Scientist: The target is a lipid/polyisoprenoid-binding YceI-like domain-containing protein from Actinomycetota.

Target sequence: MTAPSSELAPLPLVPGTWTLDTAHSSVTFQIRHLGVTNVRGRFDTFSATLAVGESLQSVAVDASIDLASINTNQADRDAHLRSTDFFDLAAHPAMTFVSTSISGSGEEYELTGDLSINGVTKPVTFAVEFYGVDTHPADGRVRSGFSATGEIKRSDYGINFNMPLGAGKLALADKVKIELDLQFIAP

Starting binder: MLSISLEEVTNAETLEEFAREALEEKVREEGIDAGKEVEEIIEAFVEYYKSGYYEPVKKVLLFLL

A model of the two together, with the target as the first chain:
């Protein structure tokens, strides 16, 4: 009897391709500003799939986020965020994520994958919480629920907009916190 | 909301008025005590503005909106 292989246990989900329910999902970020405040925003246009197989290792996540859909609820700030101070939208209009590995069990997982922004690809690991499944009363379809958190450094992707404030302080932090609330619809 | 808009920032005095009000509101919303930090930040903005860096300062101020 081998009890310690629980990290290889498959997700308790019907095998197949689950598709993101964008109406019940959110892709949000947060960045420290001036050391004392936070700027929060979201991306309004995105898609993702979750492929589920017979083992945990067969899990594959693919996501695409339309960078022009960035939304901080301020039109002039959003226009600046769409500029070449932050993104190369002409050449690279989407941020993409392609998973490479997953570990964990039960309700807690780590999902690692390749995040591409502005033509630069770097590995990122998300801390994922699995909430289980439920049947949506309006359409009778099964949904799986997750939350995920991660962080990146803007400078790793060539996003270097800033202003020195003196004494080694900068106007905008390098670290970007990513928070995801996701529902996937069963195949 | 703020007493003046970013478009009304045309000199160091209106810059300080805008930045102080916006920063104090954000610090209050976050529930933190940052009065010293607010003063240091405003001094930095005023120095940049008086040195002719109008557009860079305004780009940073957008993040207070």
């Amino acid at each position: 009897m081998t009890a310690p292989s629980s990290e290889l246990a498959p997700l308790p989900l019907v095998p197949g391709t689950w598709t993101l329910d964008t109406a019940h999902s959110s892709v949000t970020f947060q960045i420290r500003h001036l050391g004392v405040t936070n700027v929060r925003g979201r991306f309004d246009t995105f898609s993702a799939t979750l492929a589920v197989g017979e083992s945990l290792q067969s899990v594959a996540v693919d996501a695409s986020i339309d960078l022009a859909s960035i939304n901080t609820n301020q039109a002039d700030r959003d226009a600046h965020l769409r500029s070449t101070d932050f993104f190369d939208l002409a050449a690279h209009p989407a941020m993409t994520f392609v998973s490479t590995s997953i570990s964990g069990s039960g309700e807690e997982y780590e999902l690692t994958g390749d995040l591409s922004i502005n033509g630069v690809t770097k590995p990122v690991t998300f801390a994922v919480e699995f909430y289980g499944v439920d049947t949506h009363p309006a359409d009778g379809r099964v949904r799986s629920g997750f939350s995920a958190t991660g962080e990146i450094k803007r400078s790793d992707y060539g996003i270097n907009f800033n202003m020195p404030l003196g004494a080694g302080k900068l106007a905008l932090a390098d670290k970007v916190k990513i928070e995801l609330d996701l529902q996937f619809i069963a195949p | 909301m703020l007493s003046i808009s970013l478009e009304e920032v045309t000199n160091a005095e209106t810059l300080e008025e805008f930045a102080r009000e916006a920063l104090e509101e954000k610090v209050r919303e976050e529930g933190i005590d940052a009065g010293k930090e607010v003063e240091e930040i405003i001094e930095a903005f005023v120095e940049y503005y008086k040195s002719g860096y109008y557009e860079p300062v305004k780009k940073v101020l957008l993040f207070l909106l």

Colleague: Every structure and effect here comes from comparing computed predictions, not from measurement.

Scientist: Binder Leu23 grazes target Leu34 and Val36, Lys59 pairs with target Asp85, and Leu62 rests against target Asp76, Arg77 and His80. Could Leu23Gln/Lys59Ala/Leu62Gln tighten the hold?

Colleague: No, the predicted hold is far looser, with no reliable placement. Losing a salt bridge and two hydrophobic side chains may explain it.

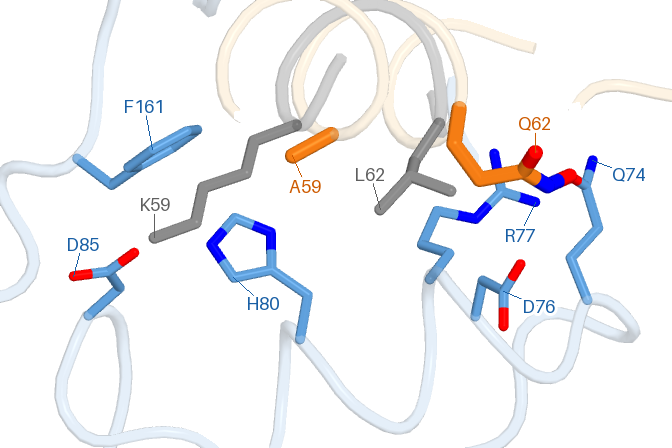
Leu62Gln and Lys59Ala near target Arg77, His80 and Asp85, with old side chains gray, new ones orange and target residues blue. Only one of the repeated predictions is pictured each time, with dashes for its possible hydrogen bonds; the description keeps to bonds found in a majority of the models.

Scientist: Should I expect Glu30Ala/Lys59Gly/Leu64Asn to boost binding? Glu30 and Lys59 pair with target Arg40 and Asp85, and Leu64 touches target His33 and Leu34.

Colleague: No, expect a steep decline and an uncertain pose. Both salt bridges become impossible, and glycine may loosen the third helix.

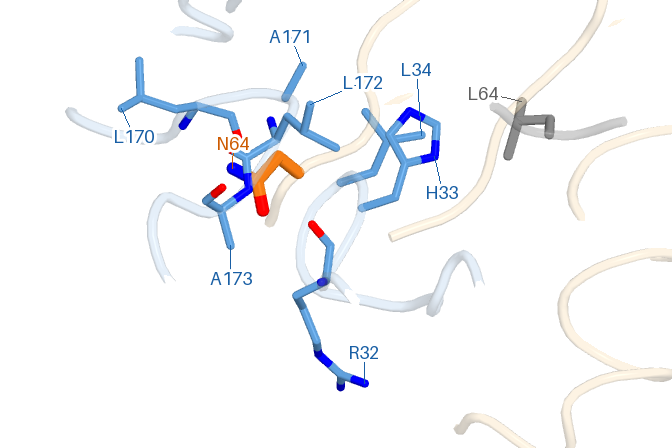
Leu64Asn, overlaid on the parent's pose, near target His33 and Leu34.

Scientist: Does Val27Ile/Val60Ala/Leu64Ser favour binding? Val27 touches target Val36, Val60 meets target Phe161, Met163 and Ala171, and Leu64 is as before.

Colleague: It strongly disfavours predicted binding, leaving no dependable pose. Shrinking two third-helix side chains probably sacrifices packing.

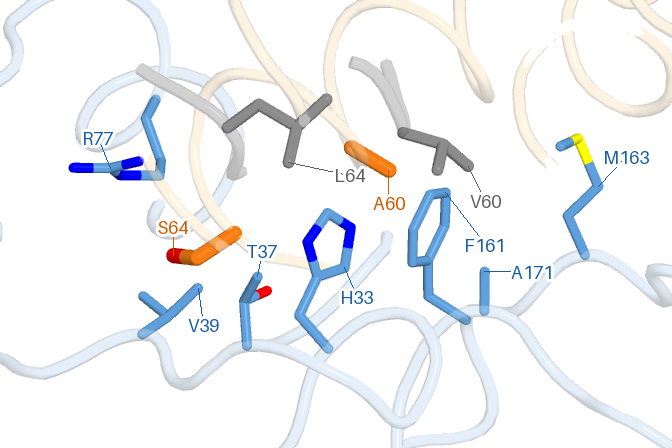
Val60Ala and Leu64Ser, overlaid on the parent's pose, near target His33, Phe161 and Met163.

Scientist: Could Phe45Trp/Leu62Tyr/Phe63Val tighten the hold? Phe45 covers target Leu34 and Met163, while Phe63, next to Leu62, nestles among target His33, Val39, Arg77, Leu81, Phe86 and Leu172.

Colleague: No, the modelled hold is looser and the placement unclear. Valine probably underfills that largely hydrophobic pocket, though the larger rings could also interfere.

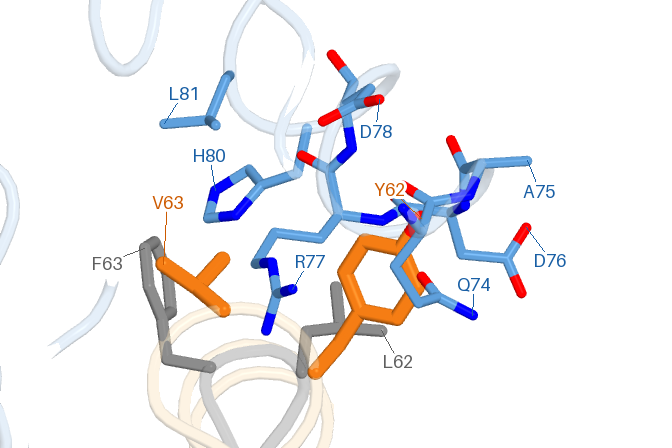
Phe63Val and Leu62Tyr, overlaid on the parent's pose, near target Arg77, His80 and Leu81.

Scientist: Should I expect a boost from Glu7Phe/Ala44Pro/Leu64Asp? Glu7 lies near the like-charged target Asp76, Ala44 touches target Leu165, and Leu64 target Leu34.

Colleague: No, a large decline is predicted, without a settled pose. Proline may disrupt the second helix, and aspartate suits a hydrophobic neighbour poorly.

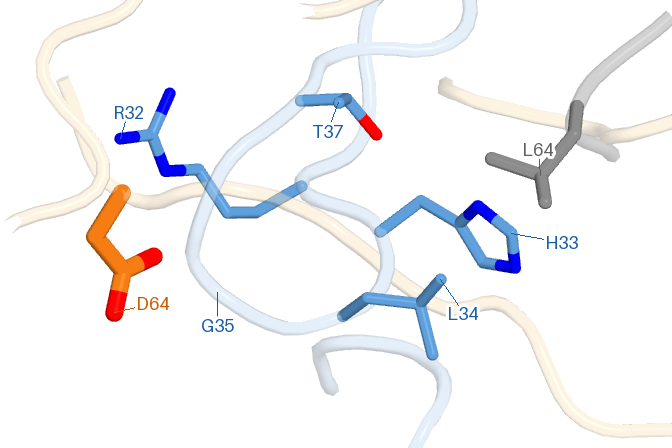
Leu64Asp, overlaid on the parent's pose, near target His33 and Leu34.

Scientist: Comment on Val60Trp/Leu62Lys/Phe63Tyr, at the residues facing target Phe161, Arg77 and the pocket.

Colleague: It heavily disfavours computed binding, and no trustworthy pose emerges. Tryptophan may crowd the site, lysine may repel target Arg77, and tyrosine's hydroxyl may be awkward to bury.

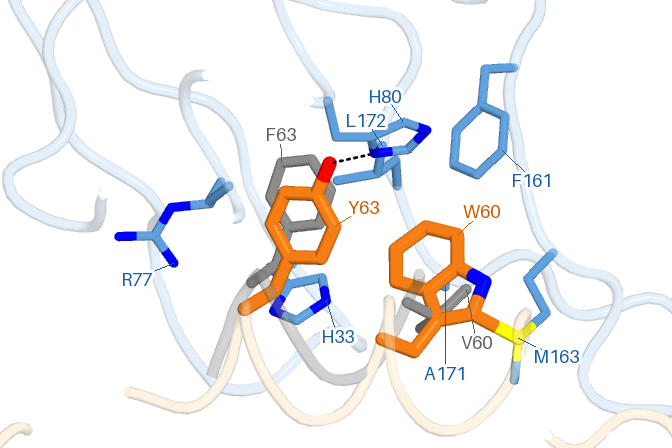
Phe63Tyr and Val60Trp near target His33, Arg77 and Phe161.

Scientist: Could Ala44Gly/Phe63Tyr/Leu64Trp improve the grip? The old residues contact target Leu165, the pocket and target His33, respectively.

Colleague: No, the predicted grip weakens and the pose is unresolved. Added bulk around the pocket or a floppier helix could be responsible.

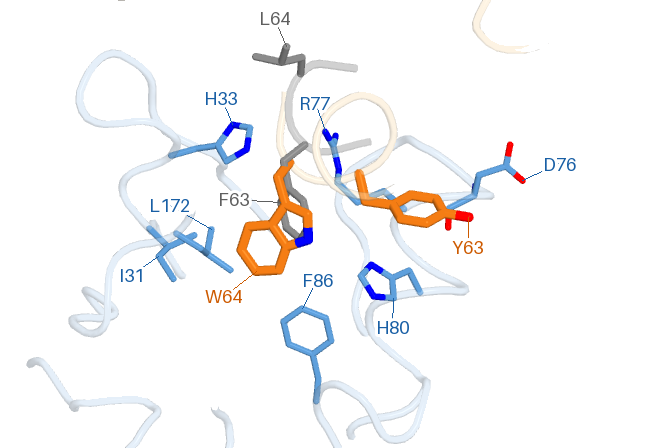
Leu64Trp and Phe63Tyr, overlaid on the parent's pose, near target His33, Phe86 and Leu172.

Scientist: Should I expect Ser3Thr/Val27Leu to boost binding? Ser3 has no lasting contact, and first-helix Val27 touches target Val36.

Colleague: Yes, a boost is predicted, and this mutant becomes the parent. Leu27 reaches target Thr37 as well as Val36, and binder Val57 picks up target Met163. Leucine's longer reach may help, though neither mutation appears alone.

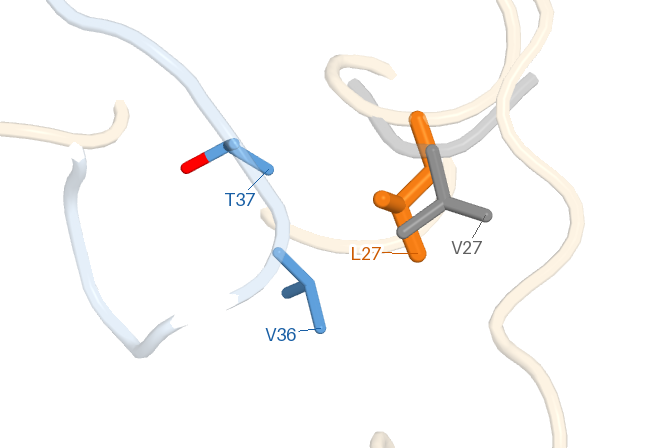
Val27Leu beside target Val36 and Thr37.

Scientist: Does Ser5Lys/Glu17Ala/Val60Gln favour binding? Only Val60 holds the target, with its packing and a backbone hydrogen bond to target His33.

Colleague: It greatly favours predicted binding, giving a new parent. Gln60 keeps that packing and hydrogen-bonds to target His33. Binder Phe63 gains target Phe161, while Val57 loses target Met163. Glutamine plausibly combines packing with a polar tip, but the other mutations may contribute.

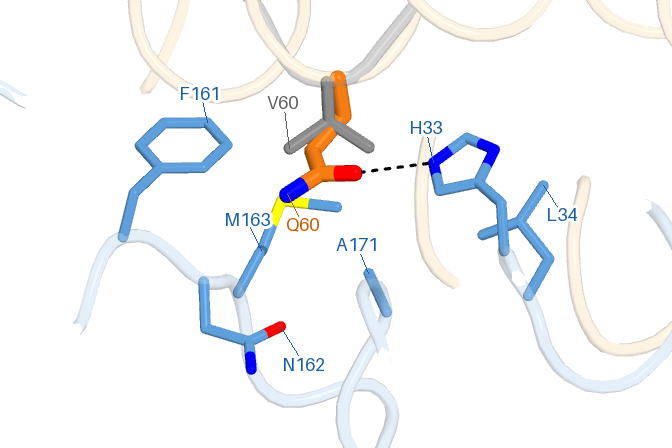
Val60Gln among target His33, Phe161 and Met163.

Scientist: Could Glu7Lys/Asn11Asp/Ile42Val tighten the hold? None of these residues consistently touches the target in this parent.

Colleague: No, the computed hold is much looser, with no credible placement. Contacts don't explain it, though the binder's own fold might suffer.

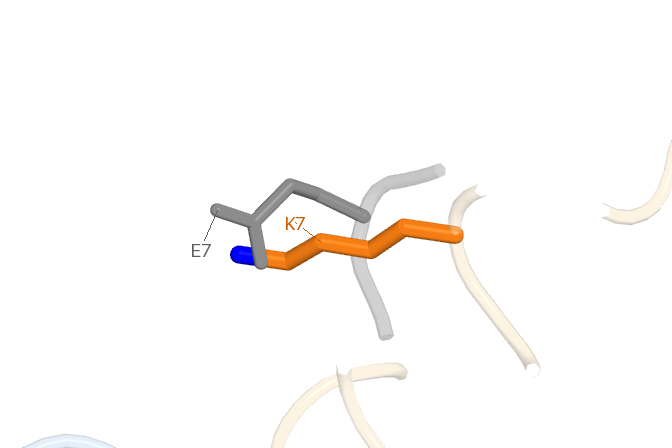
Glu7Lys, with no target residue close enough to draw.

Scientist: Should I expect a boost from Thr14Ser/Ile32Val? Thr14 has no regular contact, and loop residue Ile32 just brushes target Val36.

Colleague: No, expect a sharp decline and an uncertain pose. So slight a contact doesn't account for that.

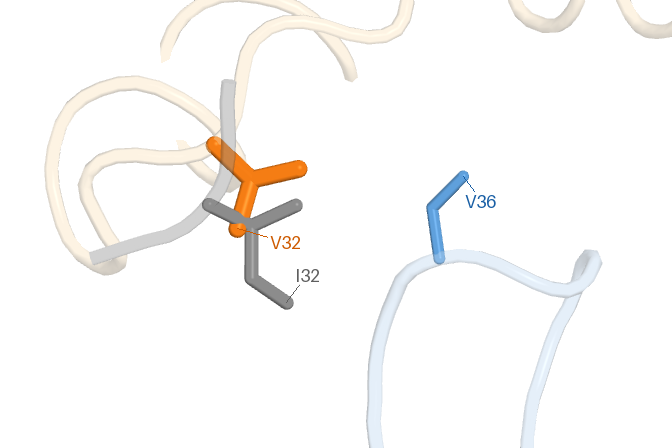
Ile32Val beside target Val36.

Scientist: Comment on Leu15Val/Tyr53Gly/Tyr54Val, where no old residue keeps a target contact.

Colleague: It favours modelled binding and becomes the parent. The new residues make no steady contacts either. Gln60 trades its hydrogen bond with target His33 for one to the target's Asn162 backbone, and Phe63's backbone bonds to His33. Leu27 loses target Thr37, and binder Tyr48 its hydrogen bond to target Pro164. The benefit seems indirect, perhaps a repositioning of the third helix.

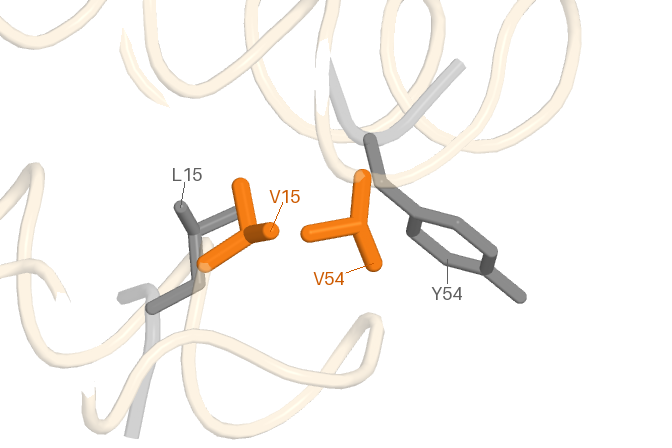
Leu15Val and Tyr54Val, with no target residue close enough to draw.

Scientist: Could Ala44Leu/Phe63Tyr/Leu65Thr strengthen the hold? Ala44 touches target Leu165, Phe63 fills the pocket, and terminal Leu65 meets target Gln74 and Arg77.

Colleague: No, the predicted hold is far weaker. Leu44 still touches target Leu165, and Thr65 hydrogen-bonds to target Arg77 but loses Gln74. Tyr63 gains a hydrogen bond to target His80 but stops packing against His33 and Leu172. Its hydroxyl may shift the ring within the pocket, though it isn't the only change.

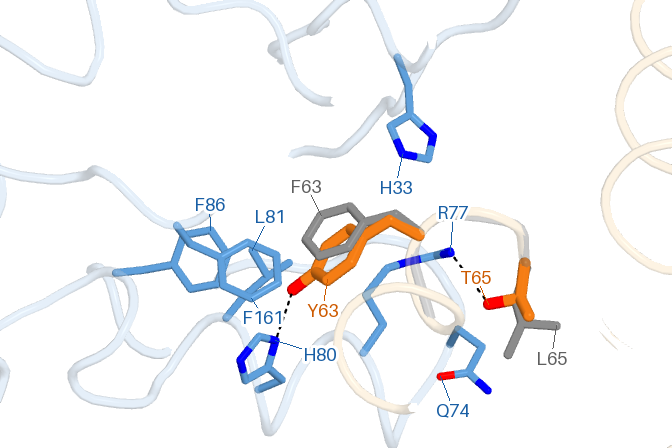
Phe63Tyr and Leu65Thr near target Gln74, Arg77 and His80.

Scientist: Should I expect Glu29Ser/Ile32Val to boost binding? Glu29 has no stable contact, and Ile32 now rests on target Thr37.

Colleague: No, expect little change, so the parent stays. Val32 only skims target Val36, but binder Leu27 and Glu30 pick up target Thr37, and Glu30 bonds to the target's Asn38 backbone, perhaps compensating.

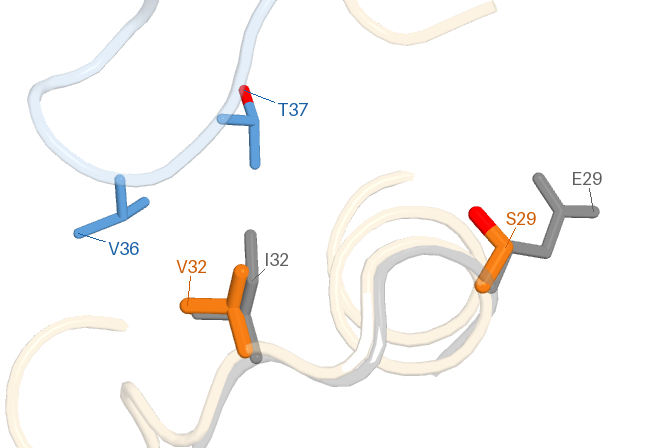
Ile32Val and Glu29Ser near target Val36 and Thr37.

Scientist: Does Thr14Ser/Glu29Ser favour or disfavour binding? Neither first-helix residue engages the target.

Colleague: It does neither in the predictions, and neither serine engages it. This parent tolerates Thr14Ser and Ile32Val in separate mutants, so their earlier joint decline may reflect the pairing or the older parent.

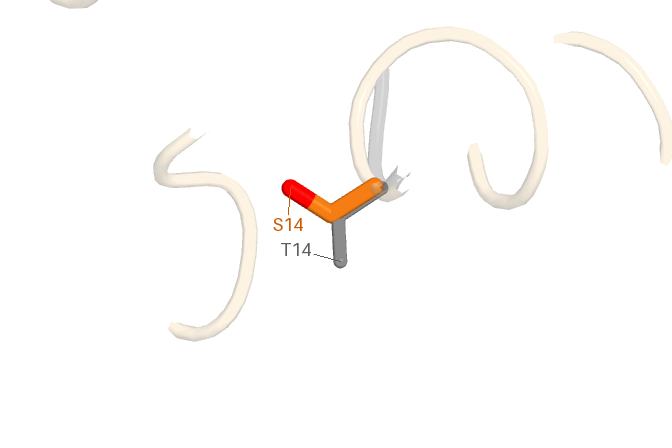
Thr14Ser, with no target residue close enough to draw.

Scientist: Could Thr14Ser/Glu25His/Glu55Ala tighten the hold? All three sites lack steady target contacts.

Colleague: No, the modelled hold stays similar. The replacements add no contacts, which probably explains it.

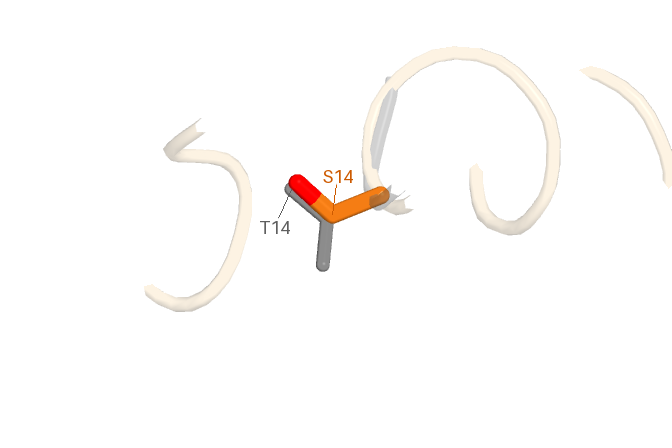
Thr14Ser, shown without target residues because none is near.

Scientist: Should I expect a boost from Phe45Val/Leu62Phe/Phe63Tyr? Phe45 covers target Leu34 and Met163, Leu62 lies against target Arg77 and His80, and Phe63 occupies the pocket.

Colleague: No, a large decline is predicted, with no reliable pose. Valine probably covers too little. Every mutant containing Tyr63 fares worse, although always alongside other mutations.

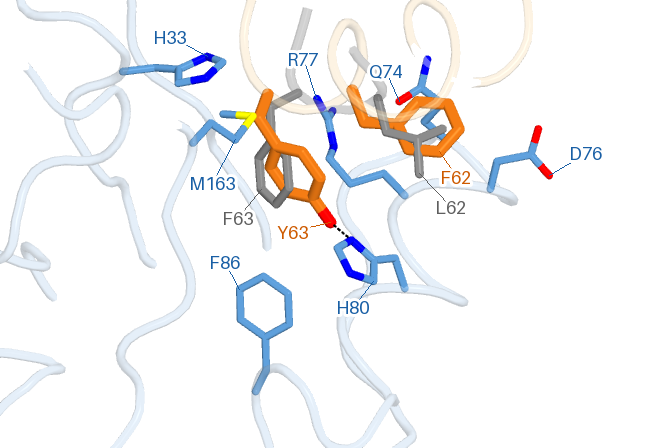
Phe63Tyr and Leu62Phe near target Arg77, His80 and Phe86.

Scientist: Which design comes out best?

Colleague: The one carrying Ser3Thr/Ser5Lys/Leu15Val/Glu17Ala/Val27Leu/Tyr53Gly/Tyr54Val/Val60Gln. Its predicted binding is far better than the starting binder's, with a confidently modelled interface.

Final binder: MLTIKLEEVTNAETVEAFAREALEEKLREEGIDAGKEVEEIIEAFVEYYKSGGVEPVKKQLLFLL

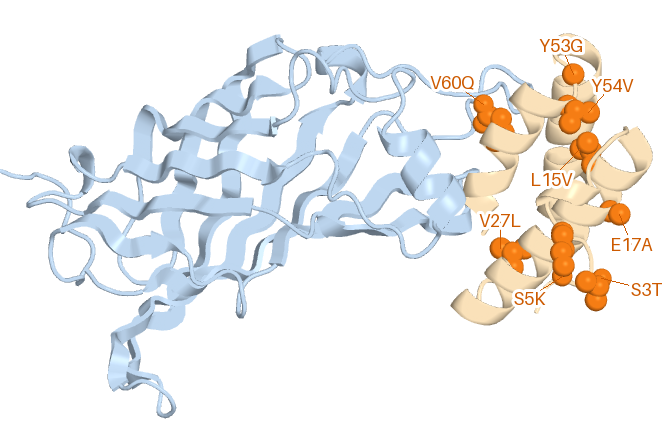
The whole final complex, with the target pale blue, the binder pale orange and side chains that differ from the start as orange spheres.

Scientist: What does this target want from a binder?

Colleague: The predictions favour a third helix that seats Phe63 in the target's hydrophobic pocket, flanked by leucines at 62, 64 and 65. Lys59 supplies a positive charge for target Asp85, and Gln60 offers packing on target Phe161 and Met163 plus a hydrogen bond. Binder Ile41, Ala44, Phe45 and Tyr48 provide hydrophobic cover for target Leu34 and Met163 through Leu165, while Leu27 meets target Val36.

They argue against tyrosine or valine at binder position 63, removing Lys59, polar or bulky replacements at 62 and 64, and helix breakers at 44. Those mutations always come in groups, so individual blame is uncertain, and positions away from the target can matter too.